# Designing a nanobody against Clostridium FliW

The target was FliW, a flagellar assembly factor from Clostridium. Its binding site consisted mostly of loops, with a glutamate- and glycine-rich stretch beside a group of hydrophobic side chains. The binder was a 115-residue nanobody.

Target sequence: MKVTFKKGLPGLDEYKDYEIQEIEGGEEFKLLQCNEKKELGLVIISPFQVEKEYEIKITDEIIKNLSITSPEDVLVYSTVTLNSDPKKITANLRAPILINVHTGLAEQLITENEKYKIKHPIFKG

Starting binder sequence: QLQLVESGGGLVQAGGSMRLSCAASRNTFSLSAGWHRQAPGKQRELVAKISLISTYYADSVKGRFTISRDNTKNTVYLQMNSLKVEDTAVYYCAALDVDTLQEYWGQGTQVTVSS

Backbone model:
């Protein structure tokens, strides 16, 4: 699935065009691959699979920027920080990526809900 | 390269139990790992899979097989109970390596269930 970050990702502003790819054997994990730099890829996961009661507030500005017309249009992902120790693998629940599946427009936002952490452990045992 | 080695296969009577092990060749952990099987003349099928947060079982093995992992030993297990002749197959381990994001496969271990 092609995605476009009109503002880029924070810290990666120059790169706007990405593709969500399946990872062979990856299950819940997907790859957000930059089309402009082959070395640049981010592992992503749905925050709802990490935190069952995950909540996100979509502001009117985000609805406008992503051309959202209904809730079914929106995919939500969190970036994953990998580690060889599985207990240290984390998801950034503080800054979800929102994607309109019909337009391919995407934006990473920072939630004001302080209960969500940048380094939320994924591993359940 | 990550190498996966299956062990624990062999001959067992129907109704019996067996545990398969899959050990990784280096000190790393997979994002997900699973067991597949291939009976003579059939396509390889997914039997069970374990990720960081979930497990999956094929309908044909639910309630009889249990997948688990030991992160300190980089080892994935398949406990097979109430074995049936239909479970006879070569069992393959597969794992997604966290460092390469590539899936690696073992060479397989034979499980034979006799009546």
């Amino acid at each position: 699935m092609k995605v476009t970050f009109k503002k880029g990702l924070p810290g990666l502003d120059e790169y706007k065009d990405y593709e969500i790819q399946e990872i062979e054997g990856g299950e819940e994990f997907k790859l957000l691959q930059c089309n402009e730099k082959k070395e640049l890829g981010l592992v992503i996961i749905s925050p709802f699979q990490v935190e069952k009661e995950y909540e996100i507030k979509i502001t009117d500005e985000i609805i406008k920027n992503l051309s959202i017309t209904s809730p079914e249009d929106v995919l939500v992902y969190s970036t994953v920080t990998l580690n060889s120790d599985p207990k240290k693998i984390t998801a950034n629940l503080r800054a979800p990526i929102l994607i309109n599946v019909h337009t391919g427009l995407a934006e990473q936002l920072i939630t004001e809900n302080e209960k969500y952490k940048i380094k939320h452990p994924i591993f359940k045992g | 390269q990550l190498q996966l080695v299956e062990s624990g296969g062999g001959l067992v009577q129907a109704g019996g139990s067996m545990r398969l092990s899959c050990a990784a060749s280096r000190n790393t952990f997979s994002l997900s790992a699973g067991w597949h099987r291939q009976a003579p003349g059939k396509q390889r099928e997914l039997v069970a899979k374990i990720s960081l947060i979930s497990t999956y079982y094929a309908d044909s093995v639910k309630g009889r097989f249990t997948i688990s992992r030991d992160n300190t030993k980089n080892t994935v297990y398949l406990q097979m109970n109430s074995l049936k002749v239909e479970d006879t197959a070569v069992y393959y381990c597969a794992a997604l390596d966290v460092d390469t994001l590539q899936e690696y496969w073992g060479q397989g271990t034979q499980v034979t269930v006799s009546s």

Numbering runs sequentially along each chain, without an antibody scheme. Initially, the binder's Ser32, Lys49, Ser51 and Ser54 made polar contacts with the target's acidic loop, Glu24 to Glu28. Binder Leu31 and Leu52 lay against hydrophobic residues, including the target's Phe29. Every structure and outcome here came from computational prediction, and none was measured in a laboratory.

## Mutant 1: L31F/L52R

Two changes were made to the starting binder, L31F/L52R, and the predicted outcome was a steep decline in binding. In CDR1, Leu31 had touched target Phe29 and Leu82, while Leu52 in CDR2 had rested against target Phe29, Ile89, Ile122 and Phe123. The mutant could not be placed reliably on FliW. A charge among those hydrophobic groups was a plausible cause, but the larger ring at position 31 may also have contributed.

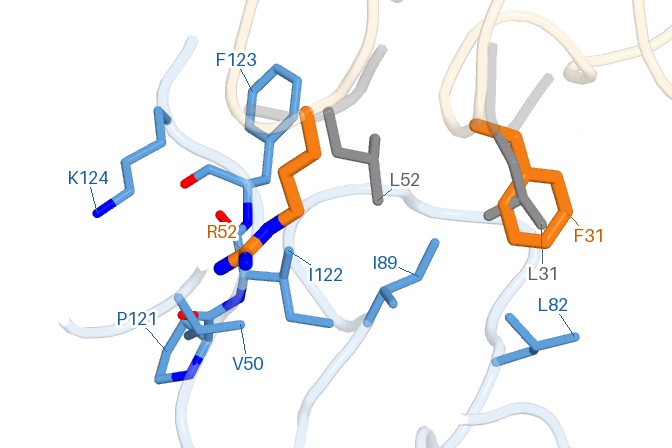
L31F/L52R laid onto the earlier pose, with old side chains in gray, new ones in orange, and target residues including Leu82, Ile89 and Phe123 in blue. Here and below, any dashes link polar atoms that lie close in one sampled model; some don't hold up in repeat predictions, and the text doesn't count them.

## Mutant 2: F29I/L31D

For F29I/L31D, predicted affinity went sharply down from the start. The binder's own Phe29, in CDR1, had touched target Pro86, and no dependable pose emerged after the changes. Aspartate probably suited the nonpolar surroundings of Leu31 poorly, though its effect could not be separated from losing the aromatic ring.

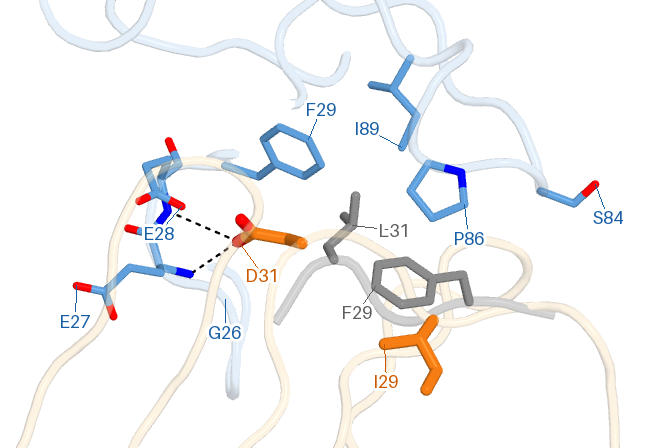
F29I/L31D with target residues including Glu28, Phe29, Pro86 and Ile89.

## Mutant 3: S30L

Against the running best, still the starting design, S30L was predicted to make a better binder. Neither serine nor leucine at this CDR1 position kept a consistent contact with FliW. Elsewhere, binder Phe29 gained contact with target Ser84, and binder Leu101 with target Leu82, while the binder's Lys49, Ile53 and Asn71 lost some packing. The loop may have settled differently, but the contacts offered no clear explanation. S30L was carried forward.

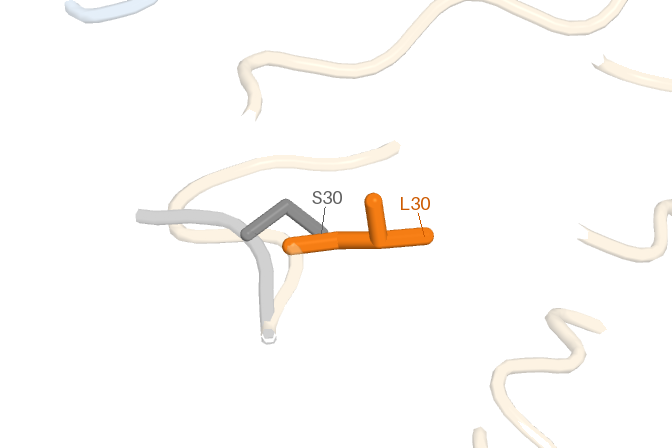
S30L, with no target residue near enough to be drawn.

## Mutant 4: L52S

The takeaway for L52S was that modelled binding deteriorated relative to the running best. Leucine had reached target Phe29, Ile89, Ile122 and Phe123, whereas serine touched only Phe123. A small polar side chain apparently left too much of this hydrophobic patch uncovered, and Leu52 stayed.

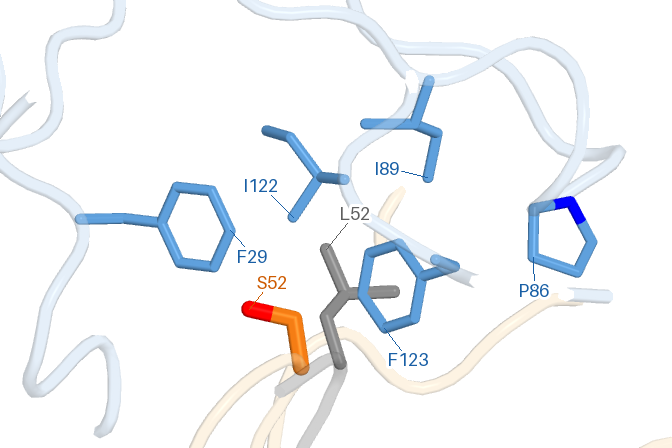
L52S with target Phe29, Pro86, Ile89, Ile122 and Phe123.

## Mutant 5: F29M/L96F

Carrying F29M/L96F, the binder formed a predicted interaction far weaker than that of the running best. Its Phe29 had lain against target Ser84, Pro86 and Ile89, and Leu96 in CDR3 against target Ile23 and Gly25. The mutant's placement was too uncertain to read new contacts. Losing a flat ring at one position or crowding the other with one could have been responsible.

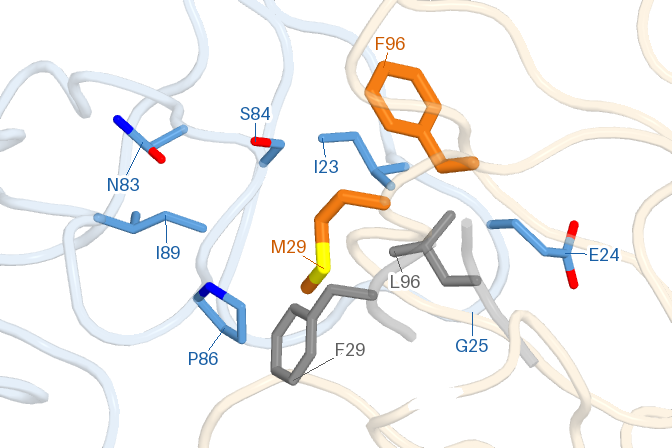
F29M/L96F with target residues including Ile23, Gly25, Ser84 and Pro86.

## Mutant 6: L31M

The L31M mutant's computed affinity stayed roughly level with the running best. Methionine kept the contact with target Leu82 and reached target Phe29, as leucine had in the starting design. A flexible hydrophobic chain of similar size seemed to do the same job, and Leu31 was retained.

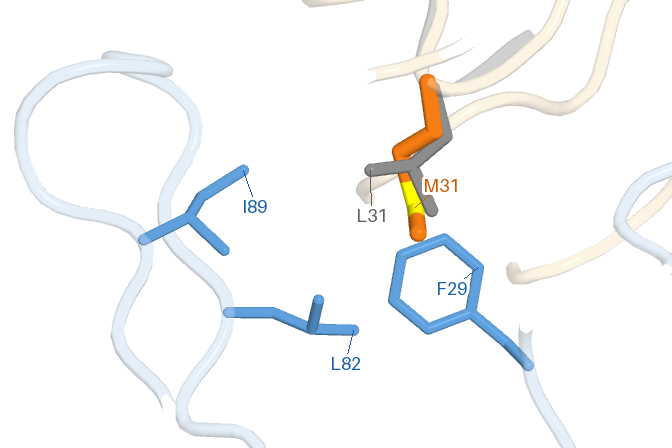
L31M with target Phe29, Leu82 and Ile89.

## Mutant 7: S32T

The change S32T was made in CDR1, with essentially no effect on predicted binding. Threonine preserved serine's hydrogen bond to the backbone of target Gly25, consistent with their shared hydroxyl group. It also touched target Gly26 and Glu27, while binder Leu96 lost contact with Gly25. The added packing brought no net benefit, and the change was not kept.

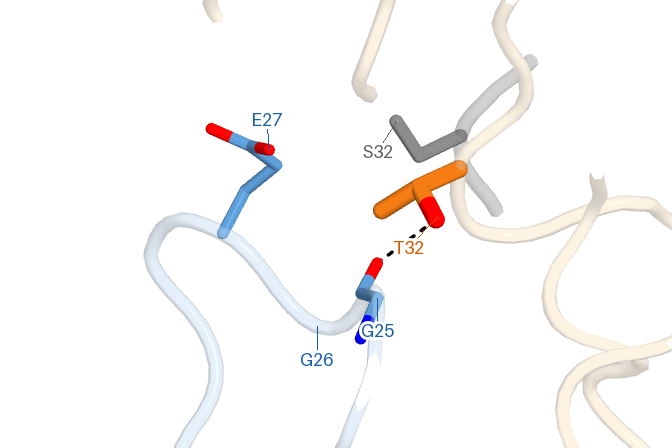
S32T with target Gly25, Gly26 and Glu27.

## Mutant 8: S51G/E103Y

For S51G/E103Y, predicted affinity went up, and this mutant became the running best. In CDR3, Glu103 had sat close to the similarly charged target Glu24, whereas neutral tyrosine lay against both Glu24 and Gly25. In CDR2, glycine gave up the hydrogen bond from Ser51 to target Glu28, but the backbones of binder Leu52 and Ile53 now bonded to that glutamate.

Relief of charge repulsion could have helped, as could giving Glu28 room to approach the binder's backbone. Because the changes came together, neither could be credited alone.

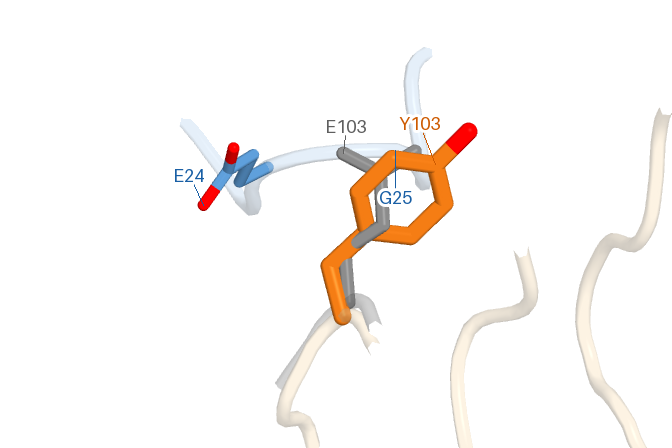
E103Y with target Glu24 and Gly25.

## Mutant 9: G51Y/I53H

Against the new running best, G51Y/I53H was predicted to leave a much poorer binder. Tyrosine pressed against target Glu27 and Glu28. Binder Ile53 had bonded to Glu28 through its backbone and touched target Gln49, Val50 and Ile122, but histidine only grazed target Ile122 and Lys124. Binder Leu52 also lost its bond to Glu28 and its contacts with target Phe29 and Ile89. Together, the two rings appeared to unseat CDR2.

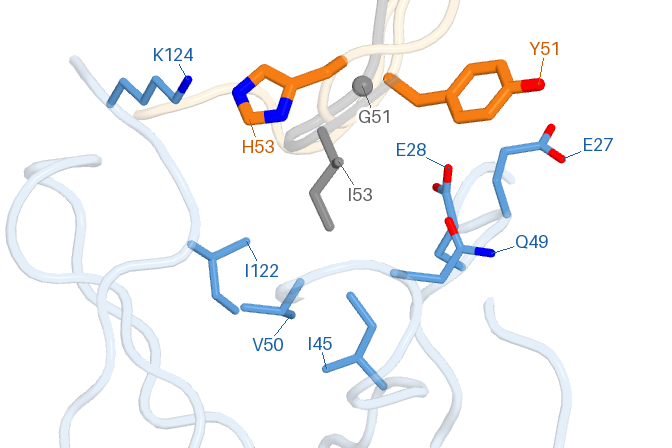
G51Y/I53H with target residues including Glu27, Glu28, Val50 and Ile122.

## Mutant 10: L52I/S54G

The result for L52I/S54G was that computed binding weakened. Isoleucine kept all of leucine's target partners. Glycine, however, lost the side-chain and backbone hydrogen bonds that binder Ser54 had made to target Glu28, and the backbone bond from binder Ile53 disappeared too. These losses pointed toward S54G, without excluding a cost from isoleucine's different branching.

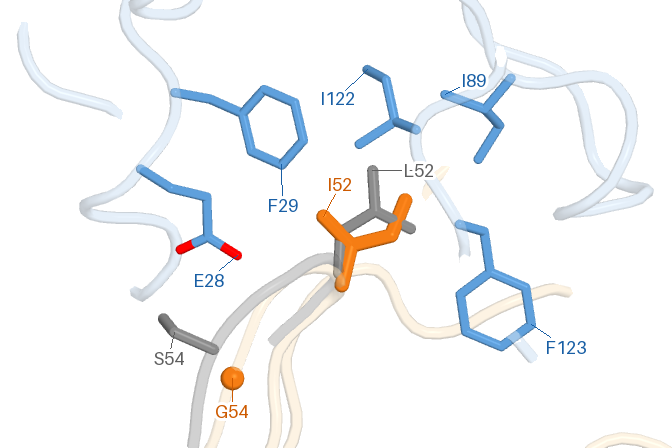
L52I/S54G with target Glu28, Phe29, Ile89, Ile122 and Phe123.

## Mutant 11: L31I/S54G

With L31I/S54G, the binder's modelled interaction was weaker than that of the running best. Isoleucine still touched target Phe29 and Leu82, while Gly54 merely brushed target Glu28, where serine had formed hydrogen bonds. Seeing this loss alongside a different second change strengthened the inference that Ser54 mattered, although S54G was never tried alone.

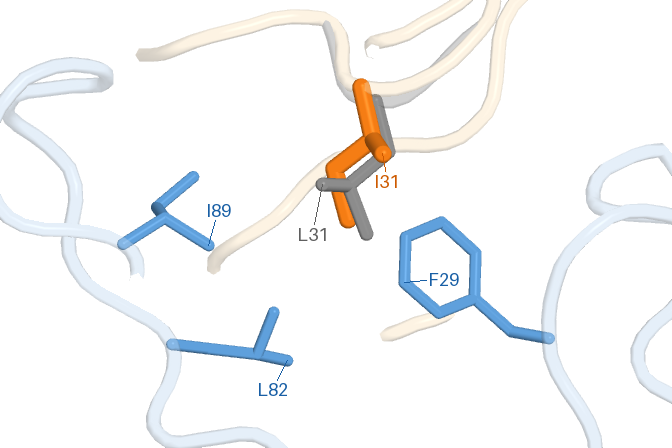
L31I with target Phe29, Leu82 and Ile89.

## Mutant 12: L52K

The L52K mutant's expected affinity sank far below the running best. Lysine kept the backbone bond to target Glu28, still touched target Ile122 and Phe123, and added a hydrogen bond to the Ile122 backbone. It no longer reached target Phe29 or Ile89, and binder Lys49 lost its bond to target Gly25. The new bond presumably could not repay the lost packing and the cost of bringing a charge to a hydrophobic patch.

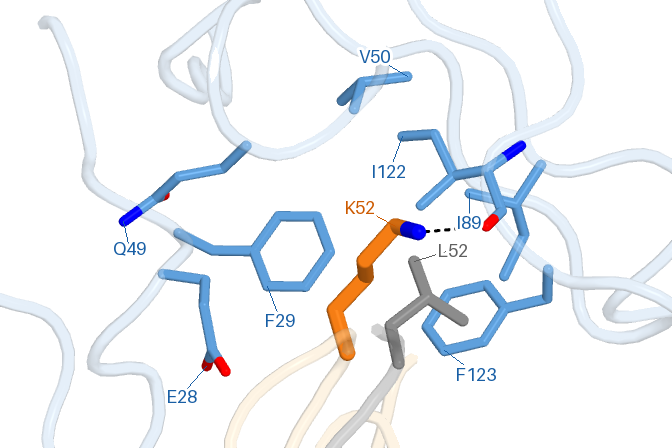
L52K with target residues including Glu28, Phe29, Ile89 and Ile122.

## Mutant 13: F29Y

The binder received F29Y, and predicted binding was about unchanged. Tyrosine met target Ser84, Pro86 and Ile89 just as phenylalanine had. The shared ring probably supplied the packing, with little added by the hydroxyl, and the binder kept Phe29.

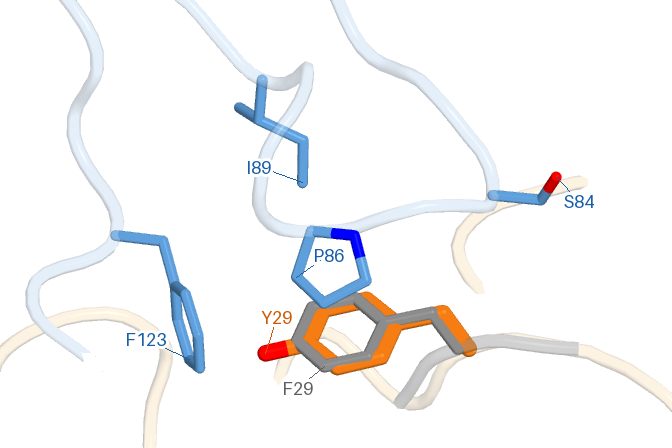
F29Y with target Ser84, Pro86, Ile89 and Phe123.

## Mutant 14: I53R

For I53R, computed affinity dropped steeply. Arginine formed hydrogen bonds to the backbones of target Gln49, Val50 and Ile122, the residues isoleucine had rested against, but brought its positive charge near target Lys124. Binder positions 53 and 54 both lost their bonds to target Glu28, and binder Lys49 lost its bond to target Gly25. Repulsion and disruption of the existing network likely outweighed the new bonds.

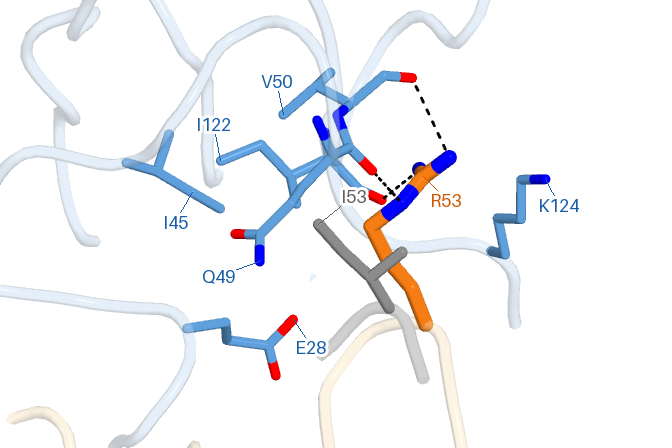
I53R with target residues including Glu28, Gln49, Val50 and Lys124.

## Mutant 15: I53V

Compared with the running best, I53V was predicted to leave binding much the same. Valine lost isoleucine's contacts with target Gln49, Val50 and Ile122, but touched target Glu28 and preserved the backbone bond to it. This suggested that backbone placement mattered more here than side-chain reach. Ile53 was retained.

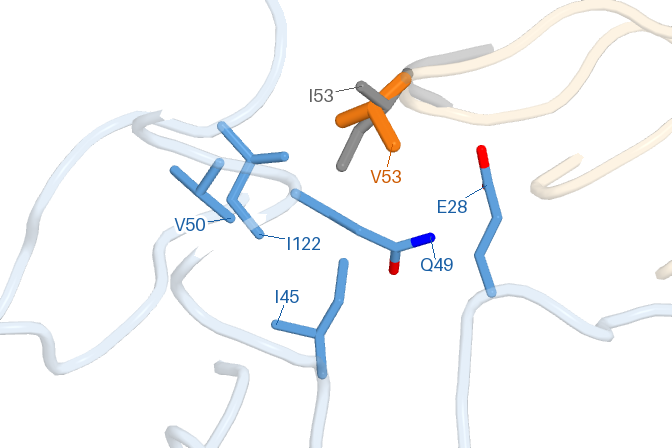
I53V with target Glu28, Ile45, Gln49, Val50 and Ile122.

## Mutant 16: Y103N

The takeaway for Y103N was that modelled binding held about steady. Asparagine kept the contact with target Glu24 and lost the one with Gly25. The ring therefore seemed dispensable, and any benefit from the earlier E103Y change may have come from removing a negative charge. Tyr103 stayed.

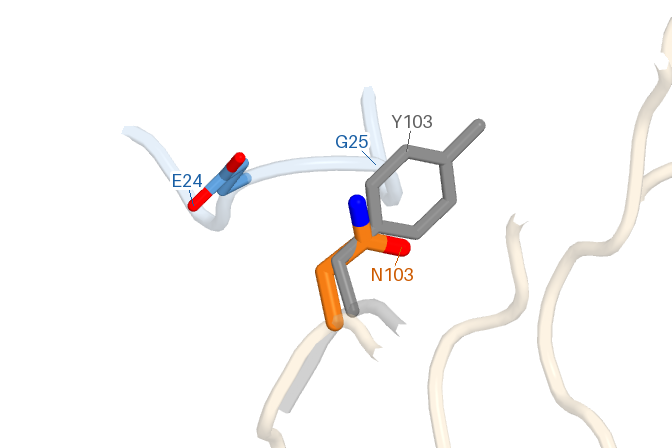
Y103N with target Glu24 and Gly25.

## The resulting design

The overall best was mutant 8, which carried S30L/S51G/E103Y and was predicted to bind far better than the start.

Final binder sequence: QLQLVESGGGLVQAGGSMRLSCAASRNTFLLSAGWHRQAPGKQRELVAKIGLISTYYADSVKGRFTISRDNTKNTVYLQMNSLKVEDTAVYYCAALDVDTLQYYWGQGTQVTVSS

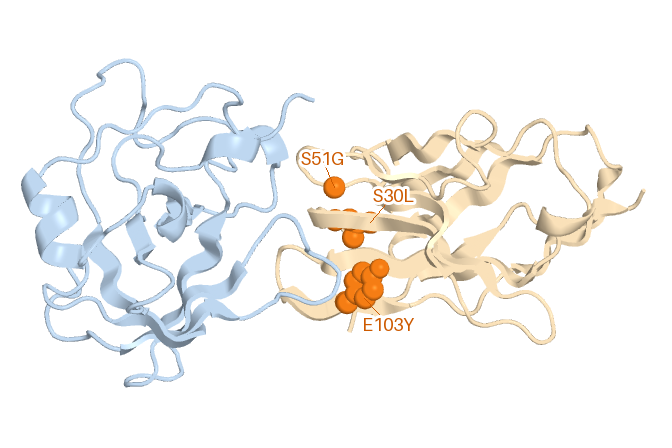
The whole final complex, with FliW in pale blue, the binder in pale orange, and side chains that differ from the start as orange spheres.

## What FliW wanted from a binder

The predictions favored a hydrophobic side chain of leucine's size at binder position 52, covering target Phe29, Ile89, Ile122 and Phe123. Beside it, they favored hydrogen bonds to target Glu28 from the binder's backbone at positions 52 to 54 and from the Ser54 hydroxyl. That arrangement appeared with glycine at 51, and either isoleucine or valine served at 53.

In CDR1, the models accepted phenylalanine or tyrosine at 29, leucine or methionine at 31, and serine or threonine at 32. They preferred leucine to serine at 30 for reasons that remained unclear. Facing the acidic loop, the best design kept a salt bridge from binder Lys49 to target Glu27 and had a neutral residue at 103.

The predictions argued most directly against serine or lysine at binder position 52 and arginine at 53. Paired changes also cautioned, less conclusively, against glycine at 54, a bulky ring at 51, and aspartate or phenylalanine at 31.